A small binder against a Salinisphaera thioesterase

The starting design was a 67-residue minibinder that laid four strands against a thioesterase from Salinisphaera. Measured binding data have no role here: every structure and outcome is a prediction.

Target sequence: MQDTPSEATGWHIHDEQGFAGLVGPIWERWATDDQLVLALELGVRHVNQAGVAQGGLLVTLADRVMGHALRHAVGGEPVTTVQLDTHFMSAGQVGDIVEGRARMTRITRSLAFIDGTITCGDRTLVSARGVWKRLADPDGAAAAAFRQRFIRQ

Starting design: SIEEAFEYENLSGNLRLALDMKIGDDEVVVIAQEDPETGLYEVLQVMDENGNPASIEEAEAALEAEQ

Folding the sequences together gives this model.
């Protein structure tokens, strides 16, 4: 039995802007410095007429947790999704508190390979795997090299 | 030219390559998947350094130019 996420139990609202805010409230907690957990209580606006979670909603949560975990792991550097594969393993229903987690399997100079899961208690709702691109930062080494080629005007 | 290449499997067990390439002055990521019957790779997706879609045809031409 899981309690609803709250600030009193160590959660805070994950990014209320944009699409994440539209889906939300999504709650964020760090179980360790490197173990992000995102949580969402499924409501009637997240499910279809049969009362089960829309697959796209669960994919949204997976994308957010995997990308956010990567961004943290690379010091806040912007990142973007290149590939995201998902398998839907079991249904989510209204009232379920679902949790997203990510595991970096490899981080390279320009890419990252990430596994993700969405769970409710002992049930796995989604298994995910993907590739992210680390984006050029104006102050980063790649951006500096790129600017050098074009500054000589 | 190919800067880095990584083999990986997607969740369905398909063998894929993620390539970090330079095409002219542009940096792109290319995702390709092996056809298990032929062993040859087909380009599925190309993304530029800003995270936007880029030309599959240009990436294929660049890959054909590699020896």

Residues numbered 80 or above belong to the target, and lower numbers to the binder. On the binder's first strand, Phe6 and Tyr8 rested on Phe113, and Glu9 made a backbone hydrogen bond to Arg129. Leu11 followed in a loop. The second strand paired Arg16 with Asp85 and Asp20 with Arg109. From the remaining strands, Val29 lay against Leu111 and Lys133, while Ile31, Gln45 and Met47 gathered around Val82. Each variant was compared with the baseline, the best design up to that point.

1. Glu4Met and Leu11Thr were tried together. Glu4 only grazed Thr108, whereas Leu11 nestled among Asp85, Thr86, His87, Ala128 and Arg129. Predicted affinity was far lower. The variant could not be placed reliably on the target. Threonine is shorter and more polar than leucine and may have left that site underfilled, though the swaps were not separated.

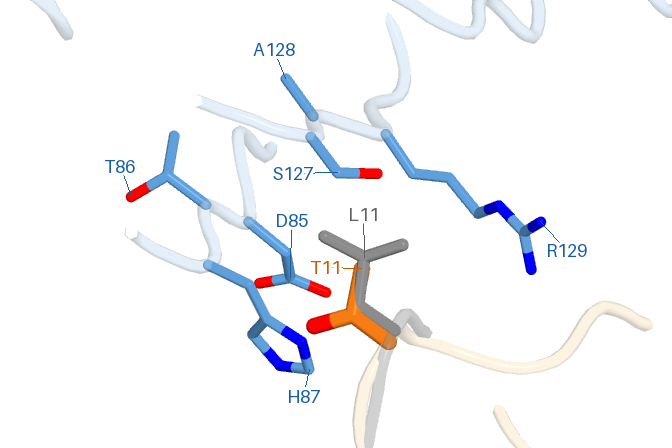
Leu11Thr laid onto the earlier pose near Asp85, His87 and Arg129, with the old side chain gray, the new one orange and target residues blue. The close-ups each come from a single predicted structure, whose polar contacts are dashed; some don't hold up in repeat predictions, and the text doesn't count them.

2. Next came Phe6Asp, Lys22Met and Gln45His. Phe6 lay against Arg106, Thr108 and Phe113, Lys22 had no lasting contact, and Gln45 hydrogen-bonded to Gln83 and the Val82 backbone. The variant was inferior by the score. Its pose was uncertain, but a small, charged aspartate would plausibly cover Phe113 poorly.

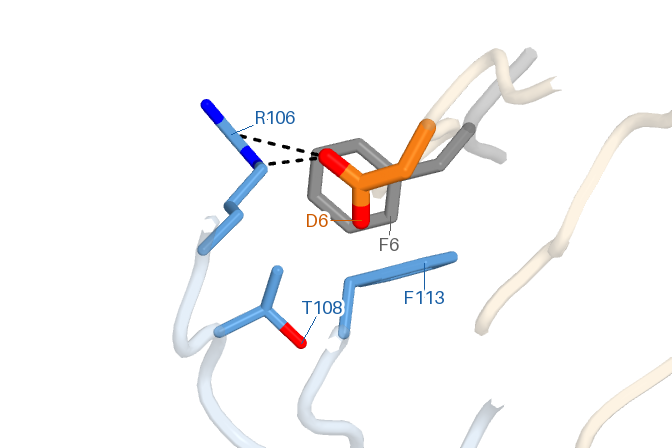
Phe6Asp beside Arg106, Thr108 and Phe113.

3. This variant combined Asn10Asp, Leu40Lys and Glu49Asp. Asn10 brushed Asp85 and Arg129, Leu40 had no regular partner, and Glu49 skimmed Lys133, Leu135 and Ala136. Predicted affinity was higher, and all three swaps entered the baseline. Asp49 formed a salt bridge with Lys133 and a backbone hydrogen bond with Ala136, while Ser12 gained a hydrogen bond to His87. These gains may have outweighed placing Asp10 near the like charge of Asp85.

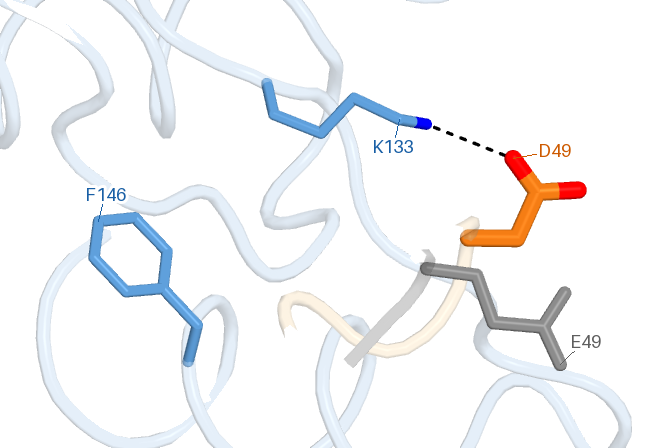
Glu49Asp with Lys133 and Phe146.

4. Phe6His replaced the ring lying on Arg106, Thr108, Leu111 and Phe113, and Ser12Asn replaced the serine bonded to His87. The score was essentially unchanged, so the baseline stood. His6 still covered Thr108 and Phe113, and Asn12 kept the hydrogen bond, suggesting that each could do much of its predecessor's job.

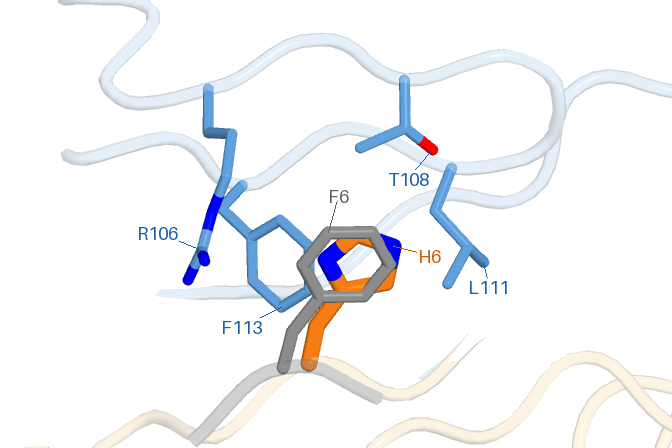
Phe6His among Arg106, Thr108, Leu111 and Phe113.

5. Arg16His and Asp49Ser altered a hydrogen-bond partner of Gln83 and the salt-bridge partner of Lys133, respectively. Predicted affinity came out lower. His16 hardly reached Gln83, and Ser49 only brushed Lys133 and Leu135. Shorter side chains had given up two polar links, and either loss could have mattered.

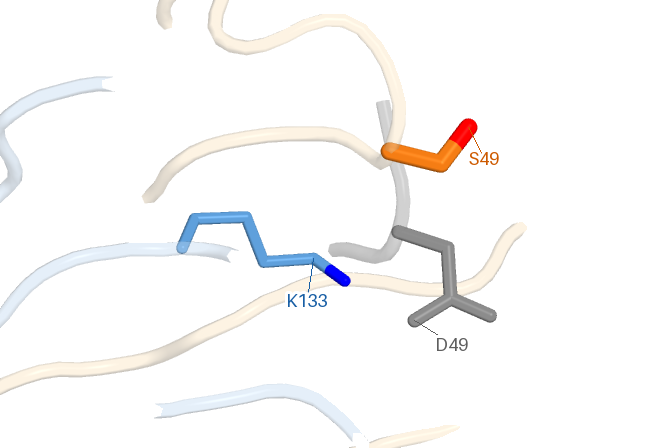
Asp49Ser next to Lys133.

6. Glu3Pro was paired with Leu44Ile. Glu3 had a salt bridge to Arg109, and Leu44 had no consistent contact. By the score, the result was inferior. The binder shifted, Pro3 found no partner, Ile44 just grazed Gln83, and Ser12 lost His87. Proline lacks the backbone NH used in strand pairing, so it may have disturbed the first strand.

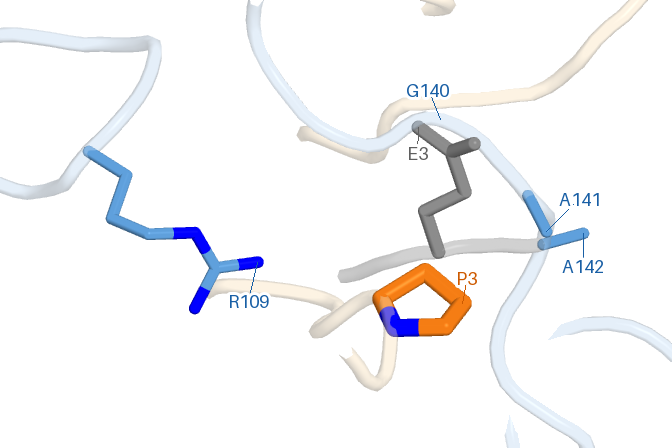
Glu3Pro near Arg109 and Ala142, with the old binder laid onto the new pose.

7. Phe6His returned, this time with Val46Ala. Phe6 still lay on Arg106, Thr108, Leu111 and Phe113, while Val46 had no lasting target contact. This pair was superior by the score and was carried forward. His6 packed on Arg106, Thr108 and Phe113 and hydrogen-bonded to Arg106, and Glu27 gained a salt bridge to Arg109. A polar ring seemed suited to this partly polar patch, but given variant 4, histidine alone could not be credited.

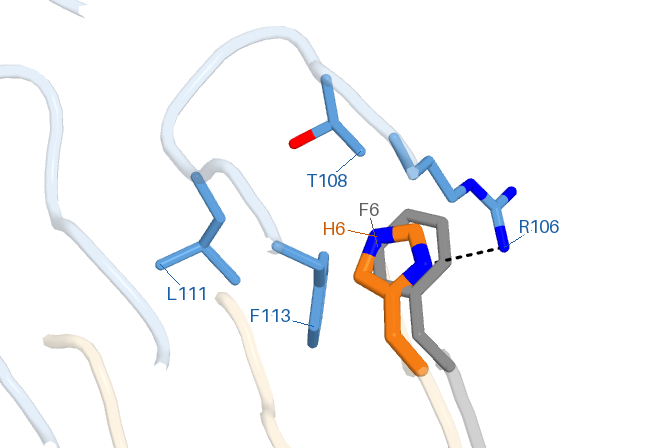
Phe6His against Arg106, Thr108, Leu111 and Phe113.

8. Ala18Val, Glu27Ile and Gln45Pro changed residues that touched Phe113, Arg109 and Val82, respectively. Predicted affinity was much lower. In a shifted pose, Val18 only skimmed Leu111 and Val131, Ile27 and Pro45 had no stable partners, and Glu3 lost Arg109. Crowding at position 18, the missing charge or a proline within a strand could each have contributed.

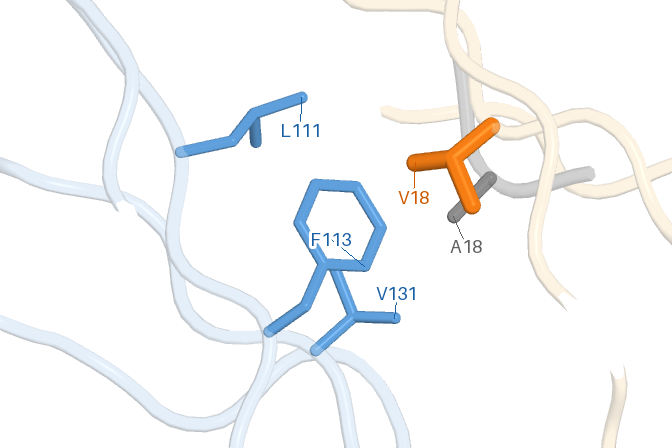
Ala18Val near Leu111, Phe113 and Val131, with the old binder laid onto the new pose.

9. Glu3Leu removed a salt bridge to Arg109, and Leu19Ala trimmed a residue without a regular partner. The variant had higher predicted affinity and became the baseline. Leu3 made no lasting contact and Ala19 brushed Leu111, but Glu4 now hydrogen-bonded to Thr108 and to the side chain and backbone of Ser110. That network may have repaid the losses, which included the Arg16 link to Gln83 and the Glu27 link to Arg109.

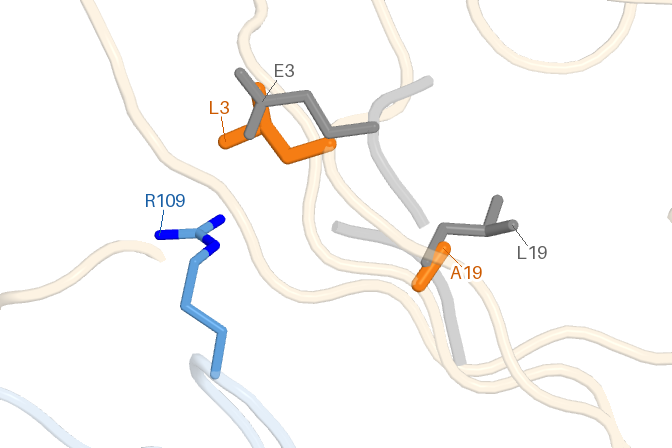
Glu3Leu and Leu19Ala, shown with Arg109.

10. Glu4Arg and Asp49Asn changed the acid bonded to Thr108 and Ser110 and the acid paired with Lys133. The variant proved far inferior by the score. Arg4 sat near the like charge of Arg109, and Asn49 hydrogen-bonded to Lys133 without a salt bridge. Glu27 also lost the bridge it had by then formed to Lys133. Removing negative charge probably suited this basic surface poorly.

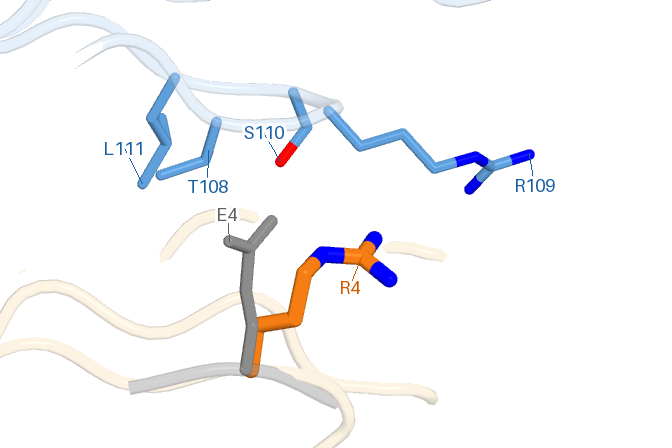
Glu4Arg beside Thr108, Arg109 and Ser110.

11. His6Ser came with Glu27Phe. His6 touched Arg106, Thr108 and Phe113, and Glu27 paired with Lys133. Predicted affinity was sharply lower. Ser6 kept the Arg106 hydrogen bond but packed only on Phe113, Phe27 found no partner, and Glu4 traded its hydrogen bonds for a salt bridge to Arg106. Losing the ring, the charge or both was the likely cost.

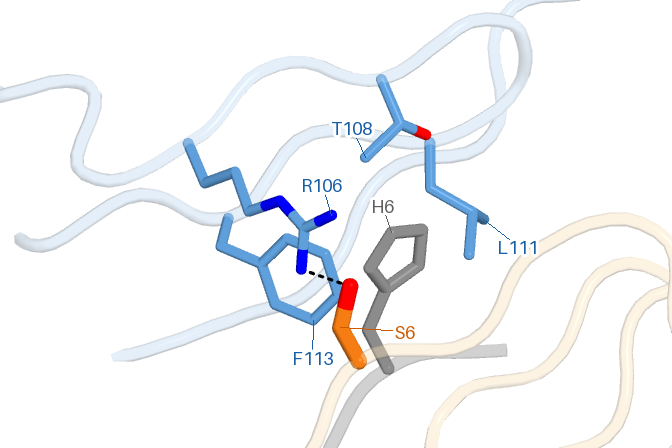
His6Ser with Arg106, Thr108 and Phe113.

12. The swaps here were Glu4Gln, Glu7Trp and Gln45Phe. Glu4 held Thr108 and Ser110, Glu7 had no consistent contact, and Gln45 packed on Val82 and bonded to its backbone. The score marked this variant as far inferior. Gln4 merely rested on Thr108, Trp7 engaged nothing steadily, and Phe45 kept only the packing. The loop's hydrogen-bond donors may have needed a charged acceptor at position 4.

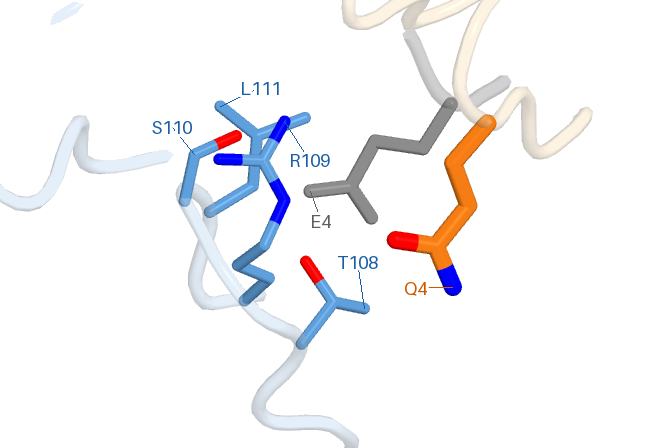
Glu4Gln near Thr108, Arg109 and Ser110.

13. Glu9Arg, Gln45His, Asn52Gln and Pro53Ala were made at once. Glu9 had its backbone bond to Arg129, Gln45 held Val82, and the other two lacked lasting contacts. Predicted affinity was higher, and the baseline took all four. Arg9 kept the backbone bond, His45 packed on Val82 without a hydrogen bond, and Gln52 grazed Arg149. Val29 regained Leu111, while Ser12 lost His87. These contacts did not clearly explain the gain.

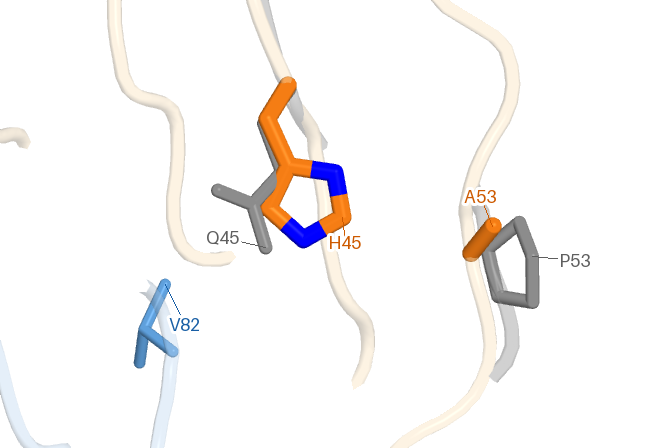
Gln45His and Pro53Ala, shown with Val82 and the old binder laid onto the new pose.

14. Asp10Ser and His45Asn followed. Asp10 sat near Asp85 and made a backbone bond to Arg129, while His45 rested on Val82. Predicted affinity stayed about level, and neither swap was kept. Ser10 only brushed its neighbors, Asn45 bonded to the Val82 backbone, and Arg16 paired with Asp85. Relief of the repulsion may have been offset by lost bonds, including that from Tyr8 to Gln83.

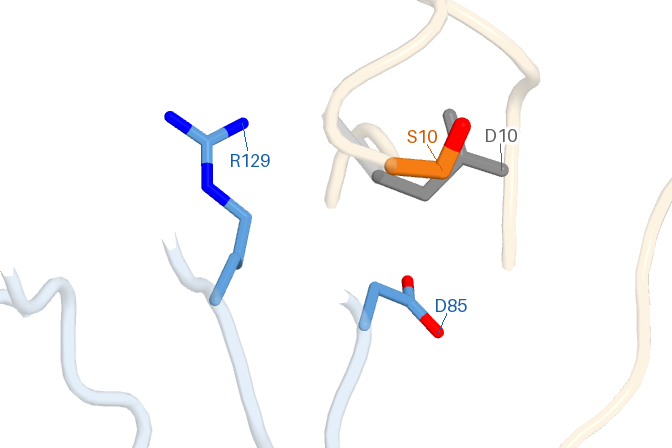
Asp10Ser with Asp85 and Arg129.

15. His6Asn was combined with Arg9Met and Ile31Met. His6 engaged Arg106, Thr108 and Phe113, Arg9 bonded to Arg129 through its backbone, and Ile31 lay on Val82 and Val131. The outcome was much lower predicted affinity. Met9 and Met31 preserved the old contacts, with Met31 adding Gln83, but Asn6 retained only Phe113. That made position 6 the likeliest cause, though it was not isolated.

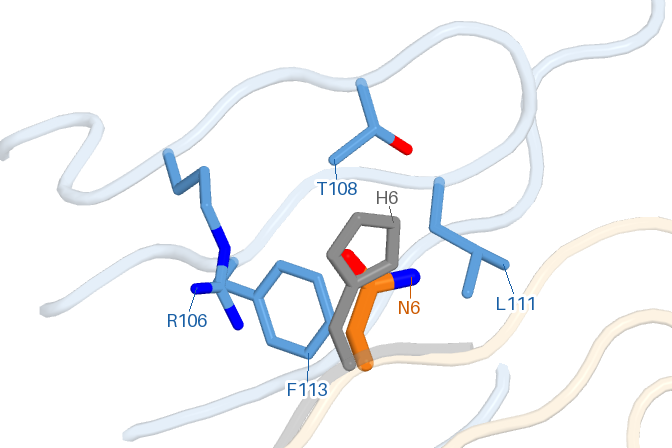
His6Asn among Arg106, Thr108 and Phe113.

16. His6Tyr enlarged the ring bonded to Arg106, and Val29Asp put a charge where valine touched Val82, Leu111 and Lys133. By the score, this was greatly inferior. The binder moved, Tyr6 lacked the Arg106 hydrogen bond, and Glu4 lost its bonds to Thr108 and Ser110. Asp29 left Val82 but paired with Lys133, one of several new salt bridges. These apparently could not compensate for a bulkier ring or a charge beside nonpolar Leu111.

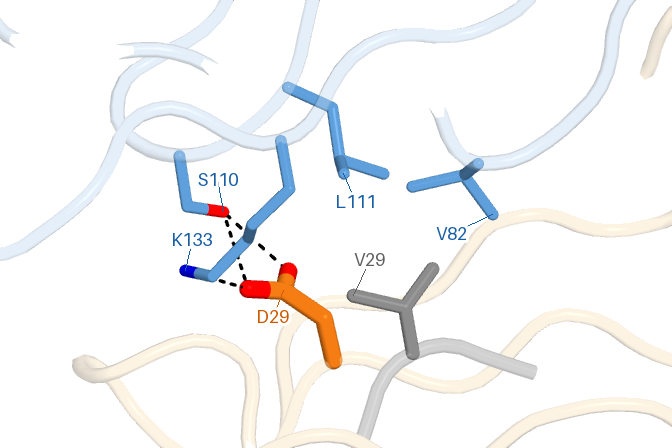
Val29Asp near Val82, Ser110, Leu111 and Lys133.

17. Asp20Asn altered a hydrogen-bond partner of Ser110, and Met47Gln a residue resting on Val82. The score showed no real change, leaving the baseline in place. Asn20 kept Ser110, and Gln47 kept Val82 while adding a bond to the Thr81 backbone. Val29 lost Leu111 and His45 lost Val82, so gains and losses may have balanced.

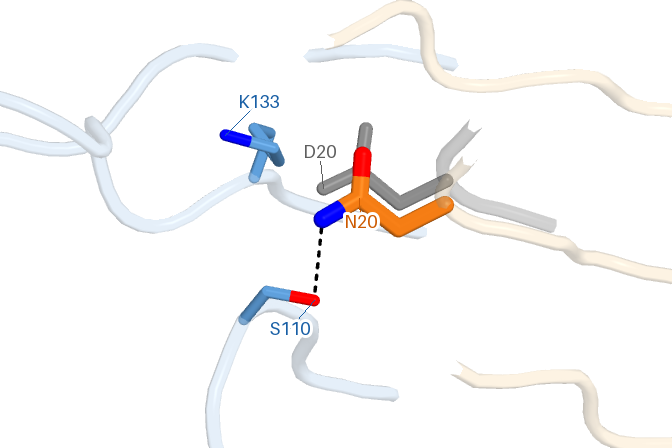
Asp20Asn with Ser110 and Lys133.

The best design was variant 13, which also carried the swaps from variants 3, 7 and 9. Its predicted affinity was far higher than that of the starting design, and its interface was modeled with confidence.

Final design: SILEAHEYRDLSGNLRLAADMKIGDDEVVVIAQEDPETGKYEVLHAMDDNGQAASIEEAEAALEAEQ

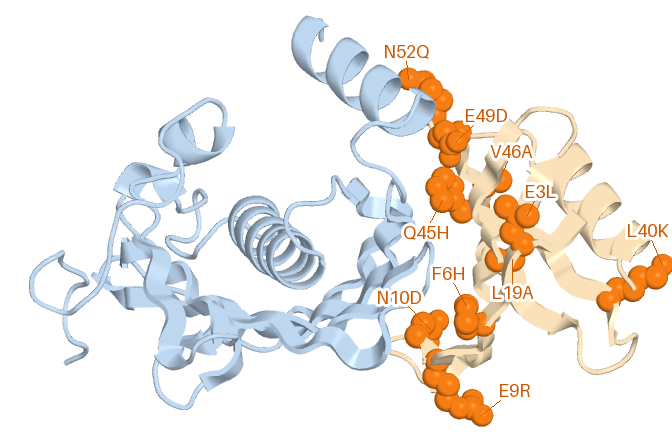
The final complex, with the target pale blue, the binder pale orange and side chains that differ from the start as orange spheres.

Because swaps always came in groups, the lessons for single positions remained inferences. The predictions favored a first strand with glutamate at position 4 for Thr108 and Ser110, a modest ring such as histidine at 6 for Arg106 and Phe113, and backbone bonds from 9 and 10 to Arg129. They favored nonpolar cover from Leu11 beside His87 and Ala128, from Tyr8 and the small Ala18 on Phe113, and from Val29 and Ile31 around Val82, along with acids at 27 and 49 facing Lys133. Positions 20 and 47 tolerated neutral amides, and 45 accepted glutamine, histidine or asparagine. On this evidence, the changes to avoid were prolines in the contacting strands, small side chains without a ring at 6, a shorter residue at 11, charge at 29, and loss of the acids at 4, 27 and 49.